# Shaping a nanobody against a GreA/GreB domain protein

The target is a protein from Candidatus Wildermuthbacteria that contains a transcription elongation factor GreA/GreB C-terminal domain. The sequence used here may cover just one domain.

Target sequence: MEKVDNYTQNQSPVVDIGVKIEIEVNGEPQIWEIVGPGKSDILNGKISCTAPLIQCLLGRKRGEVVDSRIVGRSIKVTIRDILFSSGNMD

The binder is a 120-residue nanobody that starts as: QVQLQESGGGLVQAGGSLRLSCAASGSISGISFMDWDRQAPGKQRELVATIYRGGSTTYADSVKGRFTISRDNAKNTVYLQMNSLKPEDTAVYYCNALNLSGSDKVDEYWGQGTQVTVSS

Predicted complex (target, then binder):
């Protein structure tokens, strides 16, 4: 049985609006809170779900390594951790 | 908005060296990587070297071992050290920057280019 939601039976969150992600982009650690369209605030660590970096990660789980091609460039993103966020509406 | 300005080009004899600079103005928060590309007359633009936000680098096979890309974050500047230059390195060299995190599109920024001419 495959369900795509935030409340899987194993309690492992996926990359989606309302989580913080700890990732590595080609080896560089980054931490982002994923927010809805138009709600980004890069200086405060809030990245829109529509940002190209996040679009390639949606639905992925902790520990996954994602190889993506964006504008003809290969990037490698490692998802180190995913944490639930308390505020994802604003 | 990010603006990029290349400098450091010029005329050099084969075997010589040049260091190109790419100065960024404006906010570079969220810039995921910066590249050097080149375009020789009558040829297509070619990716030469990339530096990622975390400092890792990649190179085109034609320049490996001869060119080094680096970055000085305090100066918002990326460099291309070009050693053992060959006439086939003659081109206009362009800097560009790619932002994967700041909008719902990939933002791509380009400089105006700097001419490198390598004489035999």
């Amino acid at each position: 049985m495959e369900k795509v939601d935030n409340y899987t039976q194993n309690q492992s969150p996926v990359v989606d609006i309302g989580v913080k992600i700890e990732i590595e982009v080609n080896g560089e650690p980054q931490i982002w809170e994923i927010v809805g369209p138009g709600k980004s605030d890069i200086l405060n660590g809030k990245i829109s779900c529509t940002a190209p970096l996040i679009q390639c990660l949606l639905g992925r789980k902790r520990g996954e390594v994602v190889d993506s091609r964006i504008v003809g460039r290969s990037i490698k993103v490692t998802i180190r951790d995913i944490l639930f966020s308390s505020g994802n509406m604003d | 908005q990010v603006q990029l300005q290349e400098s450091g080009g010029g005329l050099v004899q084969a075997g010589g060296s040049l260091r190109l600079s790419c100065a960024a103005s404006g906010s570079i928060s969220g810039i995921s990587f910066m590249d050097w590309d080149r375009q020789a007359p009558g040829k297509q633009r070619e990716l030469v070297a990339t530096i990622y936000r975390g400092g890792s680098t990649t190179y085109a096979d034609s320049v490996k071992g001869r060119f080094t890309i680096s970055r000085d974050n305090a100066k918002n500047t990326v460099y291309l050290q070009m050693n053992s230059l060959k006439p086939e390195d003659t081109a206009v060299y362009y800097c560009n920057a790619l932002n994967l995190s700041g909008s719902d599109k990939v933002d791509e920024y380009w400089g105006q280019g700097t001419q490198v001419t390598v004489s035999s």

The site on the target includes a helix (P52, L53), strands (E28, Q30, W32, I47, I70, R73, I75) and loops (N26, I42, L43, T50, A51, V71). The nanobody meets it with its binding loops, CDR1, CDR2 and CDR3. Numbering is sequential along each chain, not by an antibody scheme, and residues belong to the binder unless marked as the target's.

All structures and outcomes here are computed predictions of the interface, not measurements. Each variant is made from, and compared with, the best design so far, called the parent.

## CDR3, CDR1 and the target's nonpolar surface

Is binding gained or reduced with L100A and V106H?

Prediction: Reduced. In the parent, L100 lies against target L53, I70 and I75 and shares a backbone hydrogen bond with that L53, while V106 rests on target P52 and V71. The variant cannot be placed reliably on the target. Either a shorter or a more polar side chain could suit this greasy surface poorly.

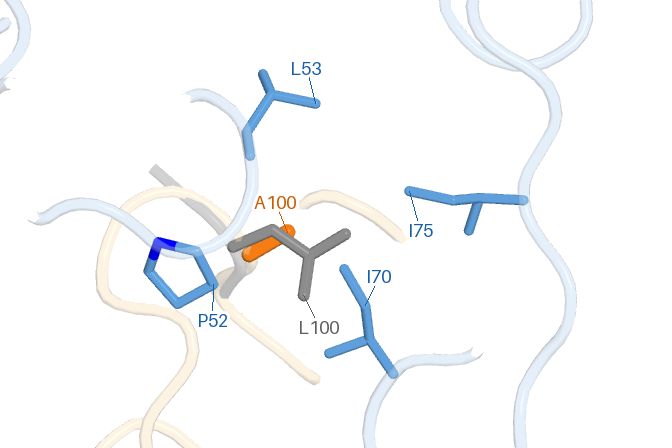
L100A, laid onto the parent's pose by target P52, L53, I70 and I75, with the old side chain gray, the new one orange and target residues blue. These views use one predicted model apiece and draw its polar contacts as dashes; the discussion ignores those that don't recur across predictions.

K105Y with E108F: good idea or bad idea for binding?

Prediction: Bad idea; binding drops. K105 only grazes target P52, and E108 target V71. With aromatic rings replacing both charges, no dependable binding arrangement emerges, and such faint original contacts do not explain why.

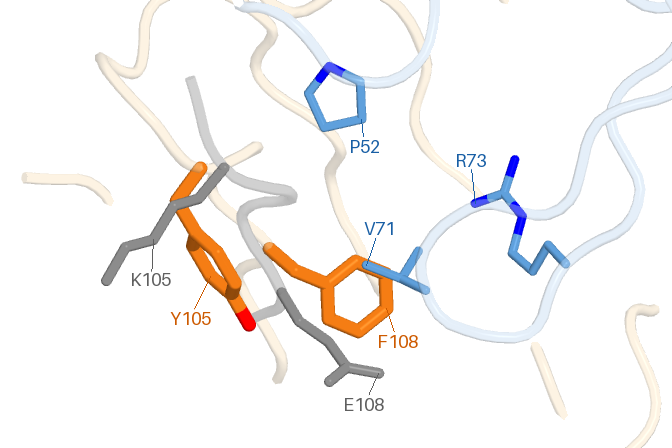
K105Y and E108F with target P52, V71 and R73.

Up, down or flat: how does S29A affect binding?

Prediction: Up, and S29A is carried forward. Serine brushes target I42 and L43, and alanine only the latter. The benefit may be indirect: R53 gains a hydrogen bond to the backbone of target I42, and S56 settles against target E28.

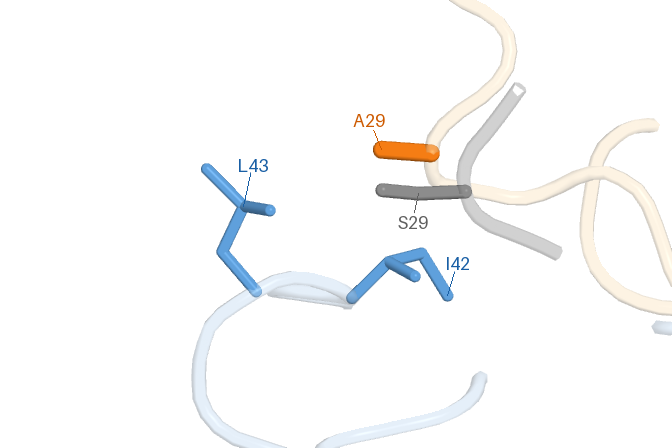
S29A beside target I42 and L43.

Is the L100H variant a weaker or stronger partner for the target?

Prediction: Much weaker, it appears. The parent's leucine nestles against target L53 and I70, whereas the histidine variant has no trustworthy placement. A flat, polar ring probably substitutes badly for a branched hydrocarbon among these nonpolar side chains.

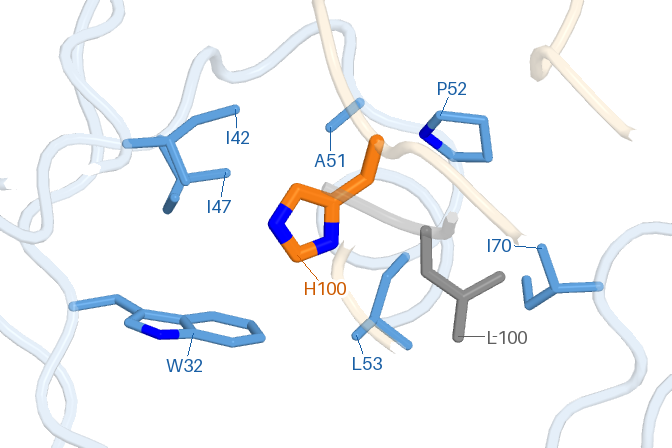
L100H among target residues including P52, L53 and I70.

## CDR2 and CDR3 along the strands and helix

Do G54F and S101L undermine what the parent already does well?

Prediction: No, they build on it, and both join the parent. F54 keeps glycine's backbone hydrogen bond to target E28 and adds packing against target E28 and Q30. Where S101 meets only target I47, L101 also reaches target W32, I42 and L53. Both larger side chains plausibly bury more surface, so neither gets sole credit.

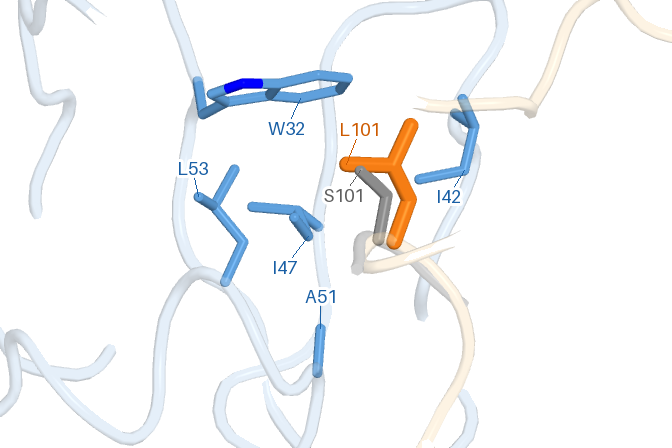
S101L with target W32, I42, I47 and L53.

Is the V106M variant expected to keep, gain or lose binding?

Prediction: Likely to lose a great deal. Valine fits against target P52, I70 and V71, but with methionine the binder's position becomes uncertain. Both are nonpolar, which suggests that a compact shape matters here.

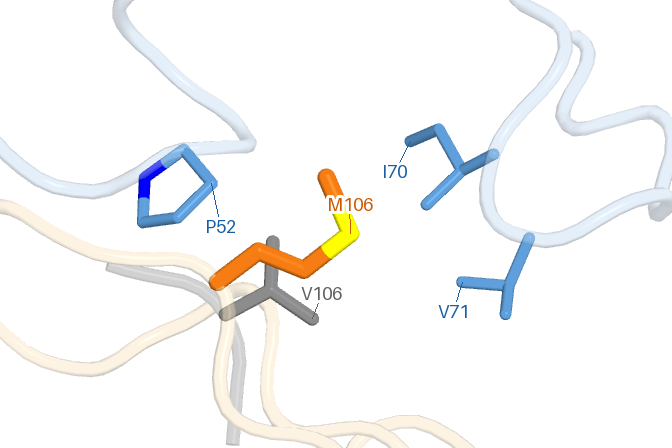
V106M next to target P52, I70 and V71.

Is binding gained or reduced with F33Y and L101K?

Prediction: Greatly reduced. In the parent, F33 of CDR1 leans on target R73 and I75, and L101 sits in the nonpolar cluster around target W32. The variant yields no reliable complex. Burying lysine's charge is a likely cost, though tyrosine's hydroxyl may contribute.

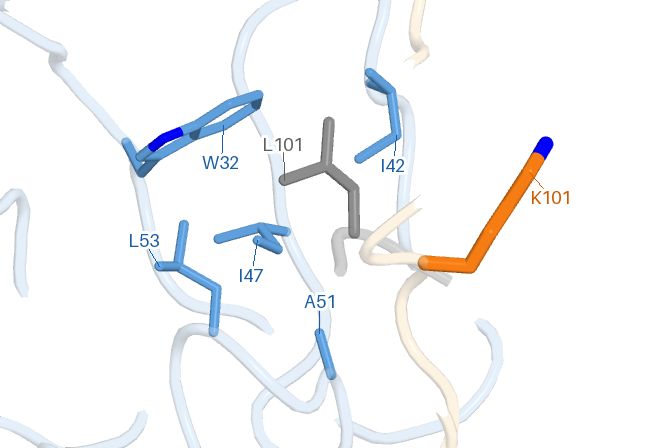
L101K, laid onto the parent's pose, with target W32, I42, I47 and L53.

How about S56D: good idea or bad idea?

Prediction: Bad idea; binding drops sharply. Serine's side-chain hydrogen bond to target E28 disappears, although the backbone bond survives. Aspartate puts a negative charge beside that glutamate, so repulsion is the likely cause. Farther away, L100 loses target P52 and L101 loses target L53.

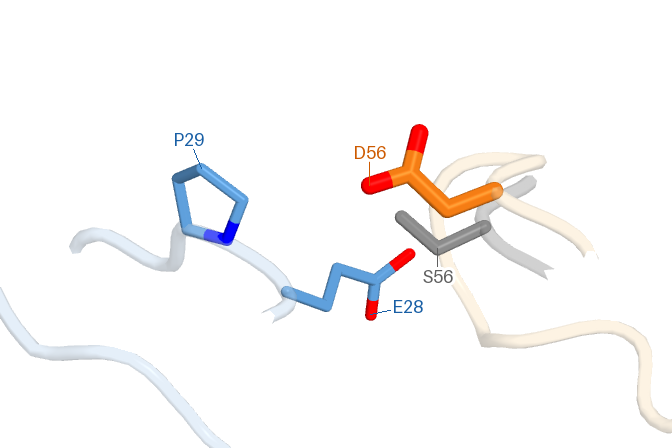
S56D beside target E28 and P29.

Does binding go up, go down or stay flat with V106P and D107L?

Prediction: Far up, and both mutations are kept. L107 takes over valine's contacts with target P52, I70 and V71, while P106, like the former D107, has no lasting contact in this model. S103 gains contacts with target T50 and A51, though L98, L100 and D104 give some up. Proline may reshape the loop so that leucine can reach the nonpolar patch, but neither mutation is tested alone.

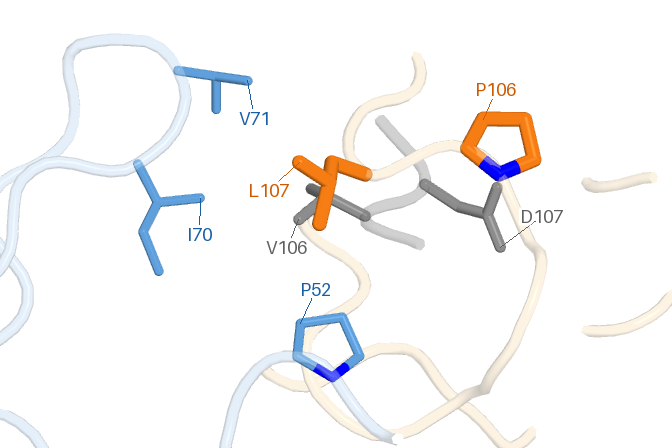
V106P and D107L with target P52, I70 and V71.

Do N99T and L101E make a weaker or stronger partner?

Prediction: Far weaker, it seems. Position 99 skims target P52 either way. E101 still meets target W32 and I47 but loses target I42 and L53, and both L100 and L107 shed some packing. As with lysine, a charge seems poorly suited to this cluster.

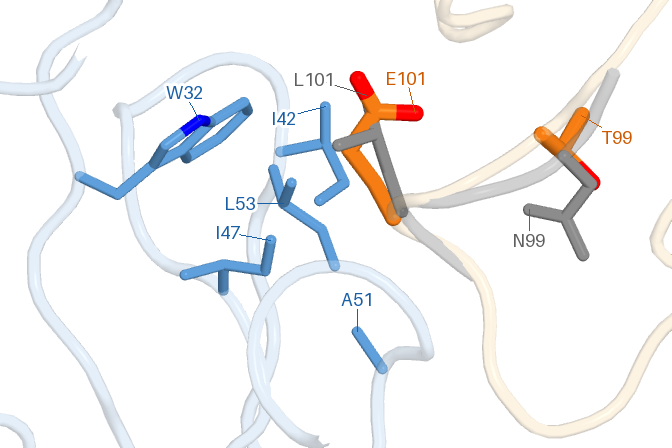
N99T and L101E with target W32, I42, I47 and L53.

Do Y52S and L100H undermine the parent's hold on the target?

Prediction: Yes, severely. Y52 normally hydrogen-bonds to target N26 and lies against it and target E28, while L100 engages target L53, I70 and I75. The variant finds no convincing fit. Since L100H is already damaging alone, the cost of Y52S is unclear.

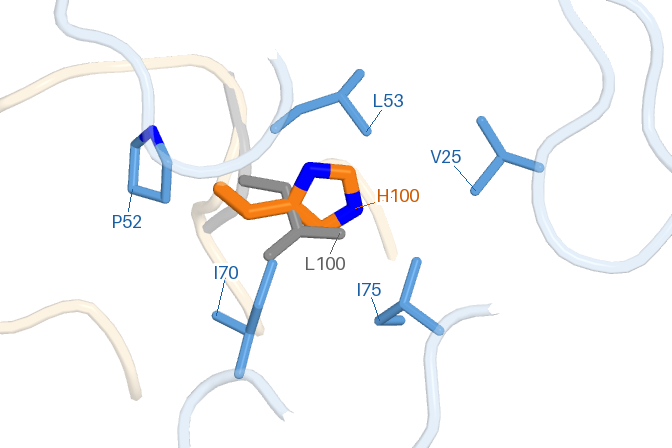
L100H with target V25, P52, L53, I70 and I75.

Should we expect Y52N with G102D to keep, gain or lose binding?

Prediction: Likely to lose heavily. N52 loses target N26 and hardly reaches target E28, whose hydrogen bonds with the backbone of binder residues 53 to 55 vanish. D102, like glycine, makes only glancing contact. The tyrosine ring may brace CDR2, although the new aspartate could share the blame.

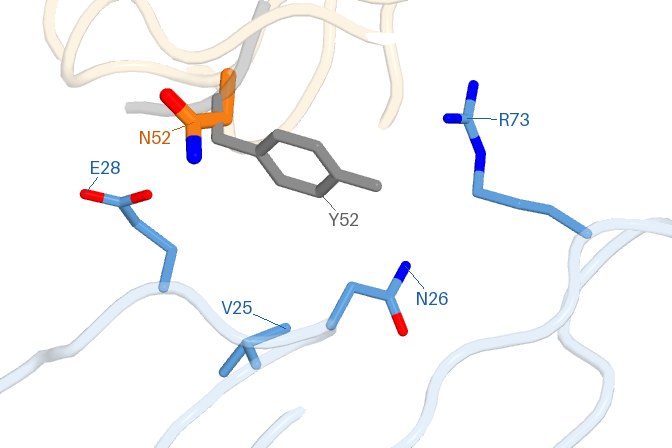
Y52N near target V25, N26, E28 and R73.

## Around the target's loops and R73

Is binding gained or reduced with G30V?

Prediction: Neither; it is about unchanged, and the parent stays. Valine presses on target I42, which glycine merely brushes, and A29 reaches target L43. L101 loses target L53, perhaps offsetting those additions.

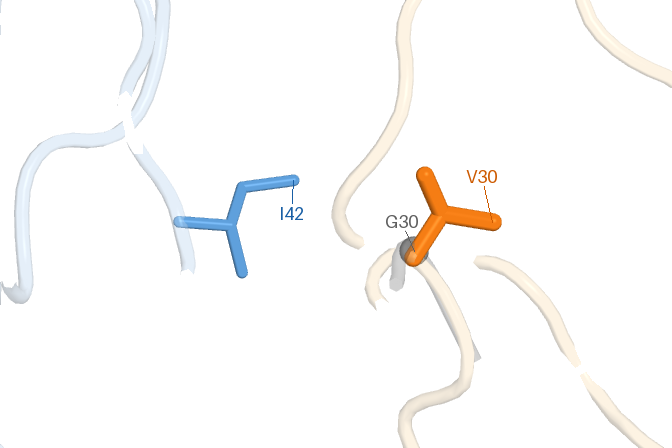
G30V beside target I42.

F54N plus G102Y: good or bad for binding?

Prediction: Bad; binding falls. N54 holds on to target E28 but lacks phenylalanine's contacts with target Q30 and W32. R53 also leaves that tryptophan, and G55 and S56 lose their backbone bonds to target E28. Y102 adds packing on target I42, apparently without making up the difference.

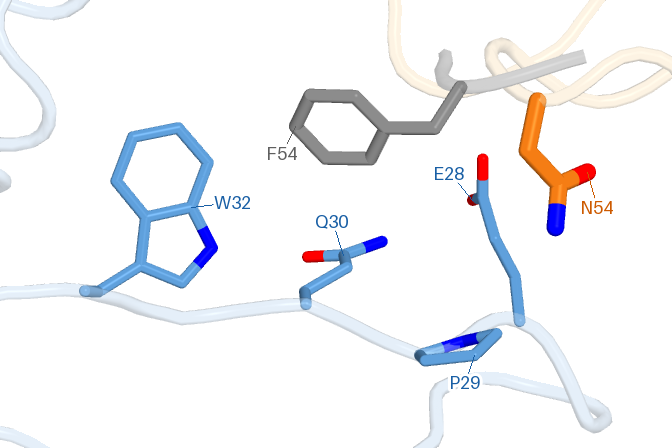
F54N with target E28, P29, Q30 and W32.

Up, down or flat: where does G30S take binding?

Prediction: Flat, so glycine stays. Both residues only just reach target I42. Together with G30V, this suggests a peripheral position that tolerates modest side chains.

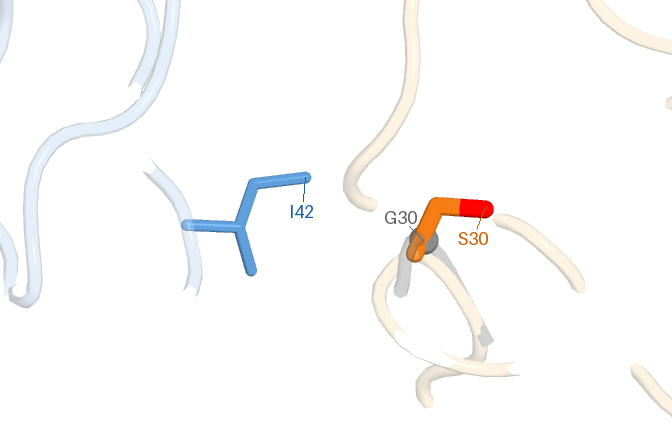
G30S next to target I42.

Is the variant with T50L and S103H a weaker or stronger partner?

Prediction: Much weaker, apparently. Binder T50 hydrogen-bonds to target R73, which leucine's side chain cannot do. H103 still bonds to target T50 but loses serine's bond to the backbone of target A51. E108 gains a salt bridge to target R73, while R53 loses its bond to target E28 and L107 leaves target I70. The losses seem to dominate, and either mutation could be responsible.

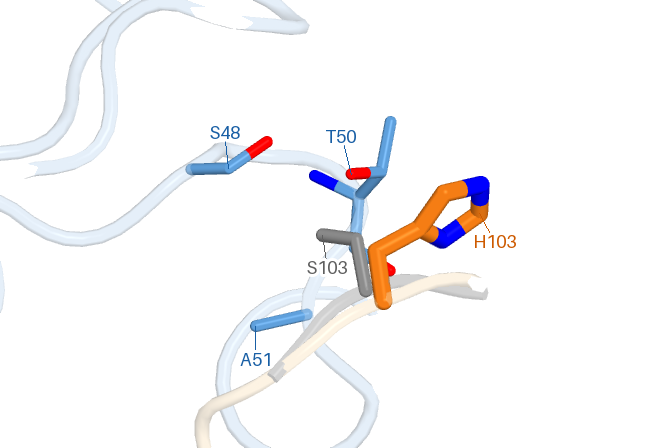
S103H with target S48, T50 and A51.

Do G30L and L100M undercut what the parent does well?

Prediction: Yes, by a wide margin. M100 retains leucine's contacts and L30 adds packing against target I42, so the mutated positions offer no direct explanation. L101, however, loses target I47 and L53, suggesting that one of the longer side chains displaces it.

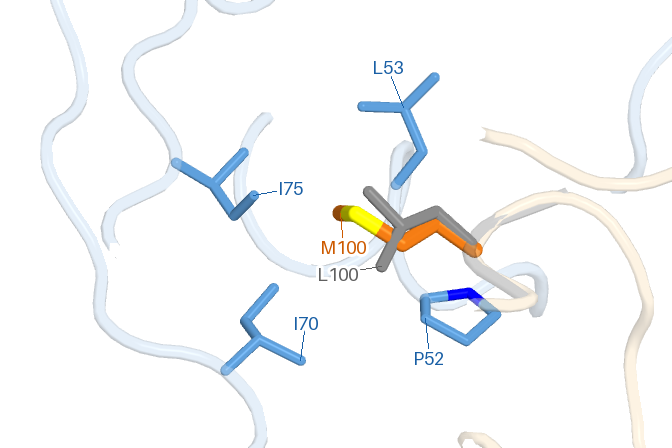
L100M among target P52, L53, I70 and I75.

Would T58D with N99D be expected to keep, gain or lose binding?

Prediction: Likely to gain, and both are carried forward. Neither aspartate touches the target consistently, and before them T58 has no stable contact and N99 only grazes target P52. L98 gains target V71 and R73 and L100 regains target P52, while S103 lets go of target T50 and A51. A shift in CDR3 may be responsible, but the contacts do not show which mutation helps.

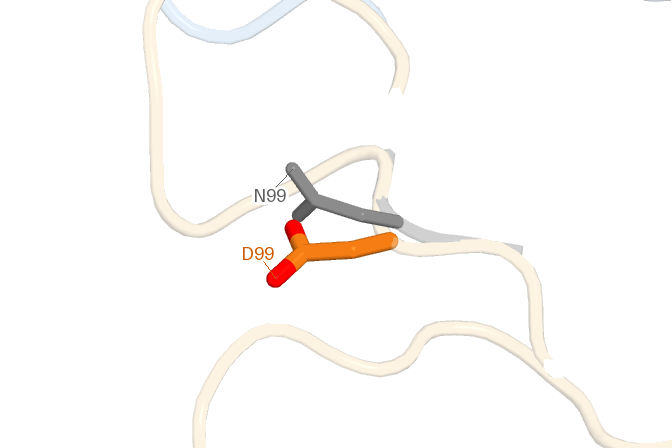
N99D, with no target residue near enough to be drawn.

Is binding gained or reduced with F33I and D104L?

Prediction: Sharply reduced. Phenylalanine lies against target R73 and I75, which isoleucine scarcely reaches. L104 meets target T50 more closely than aspartate does, but L100 loses target P52. A broad ring may cover the arginine better than a branched chain can, though this pair does not isolate that effect.

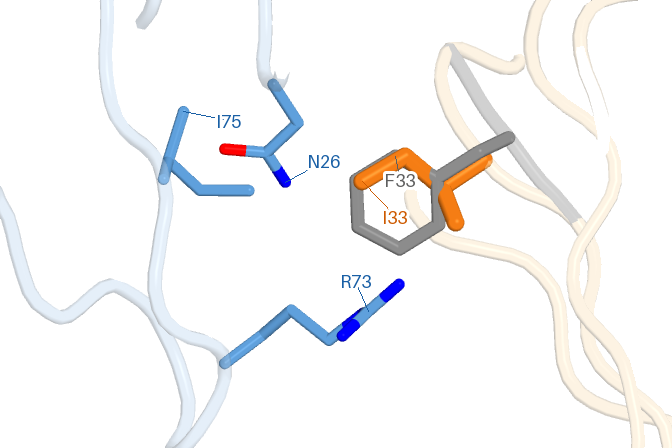
F33I with target N26, R73 and I75.

## The whole interface

The best design carries S29A, G54F, T58D, N99D, S101L, V106P and D107L. It is predicted to bind far better than the start, and its interface is modelled with confidence.

Final sequence: QVQLQESGGGLVQAGGSLRLSCAASGSIAGISFMDWDRQAPGKQRELVATIYRFGSTDYADSVKGRFTISRDNAKNTVYLQMNSLKPEDTAVYYCNALDLLGSDKPLEYWGQGTQVTVSS

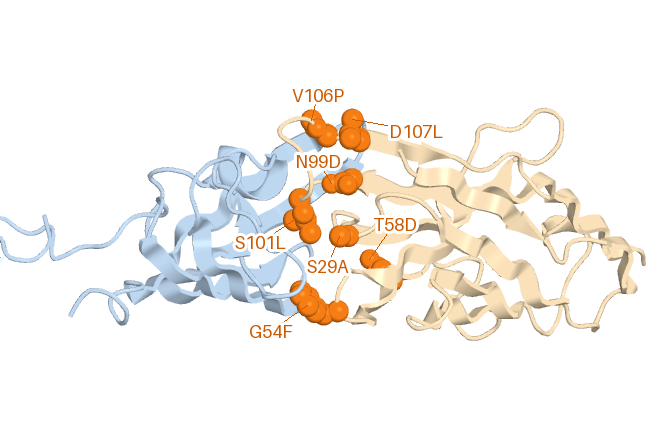
The final complex, with the target pale blue, the binder pale orange and side chains that differ from the start as orange spheres.

In CDR3, the predictions favor leucines at 100 and 101. L100 covers target P52 and I75 and bonds to the backbone of target L53, while L101 fills the cluster of target W32, I42, I47 and L53. They also favor P106 and L107 as a pair for target P52, I70 and V71. Leucine makes those contacts when the pair first appears, but proline makes them in the final model, so their separate roles are uncertain.

In CDR2, the favored pattern is aromatic rings at 52 and 54, backbone hydrogen bonds from residues 53 to 56 to target E28, and a small hydrogen-bond donor at 56. Target R73 is met by the F33 ring and a salt bridge from D35. Alanine at 29 and the aspartate pair at 58 and 99 seem to help indirectly.

The clearest things to avoid, each predicted to be costly alone, are histidine at 100, methionine at 106 and aspartate at 56. Paired mutations also argue, less directly, against either charge at 101, other replacements for L100 and removal of the rings at 33, 52 and 54. Extra contact at the rim, as at position 30, brings no predicted gain by itself, so the central contacts deserve priority.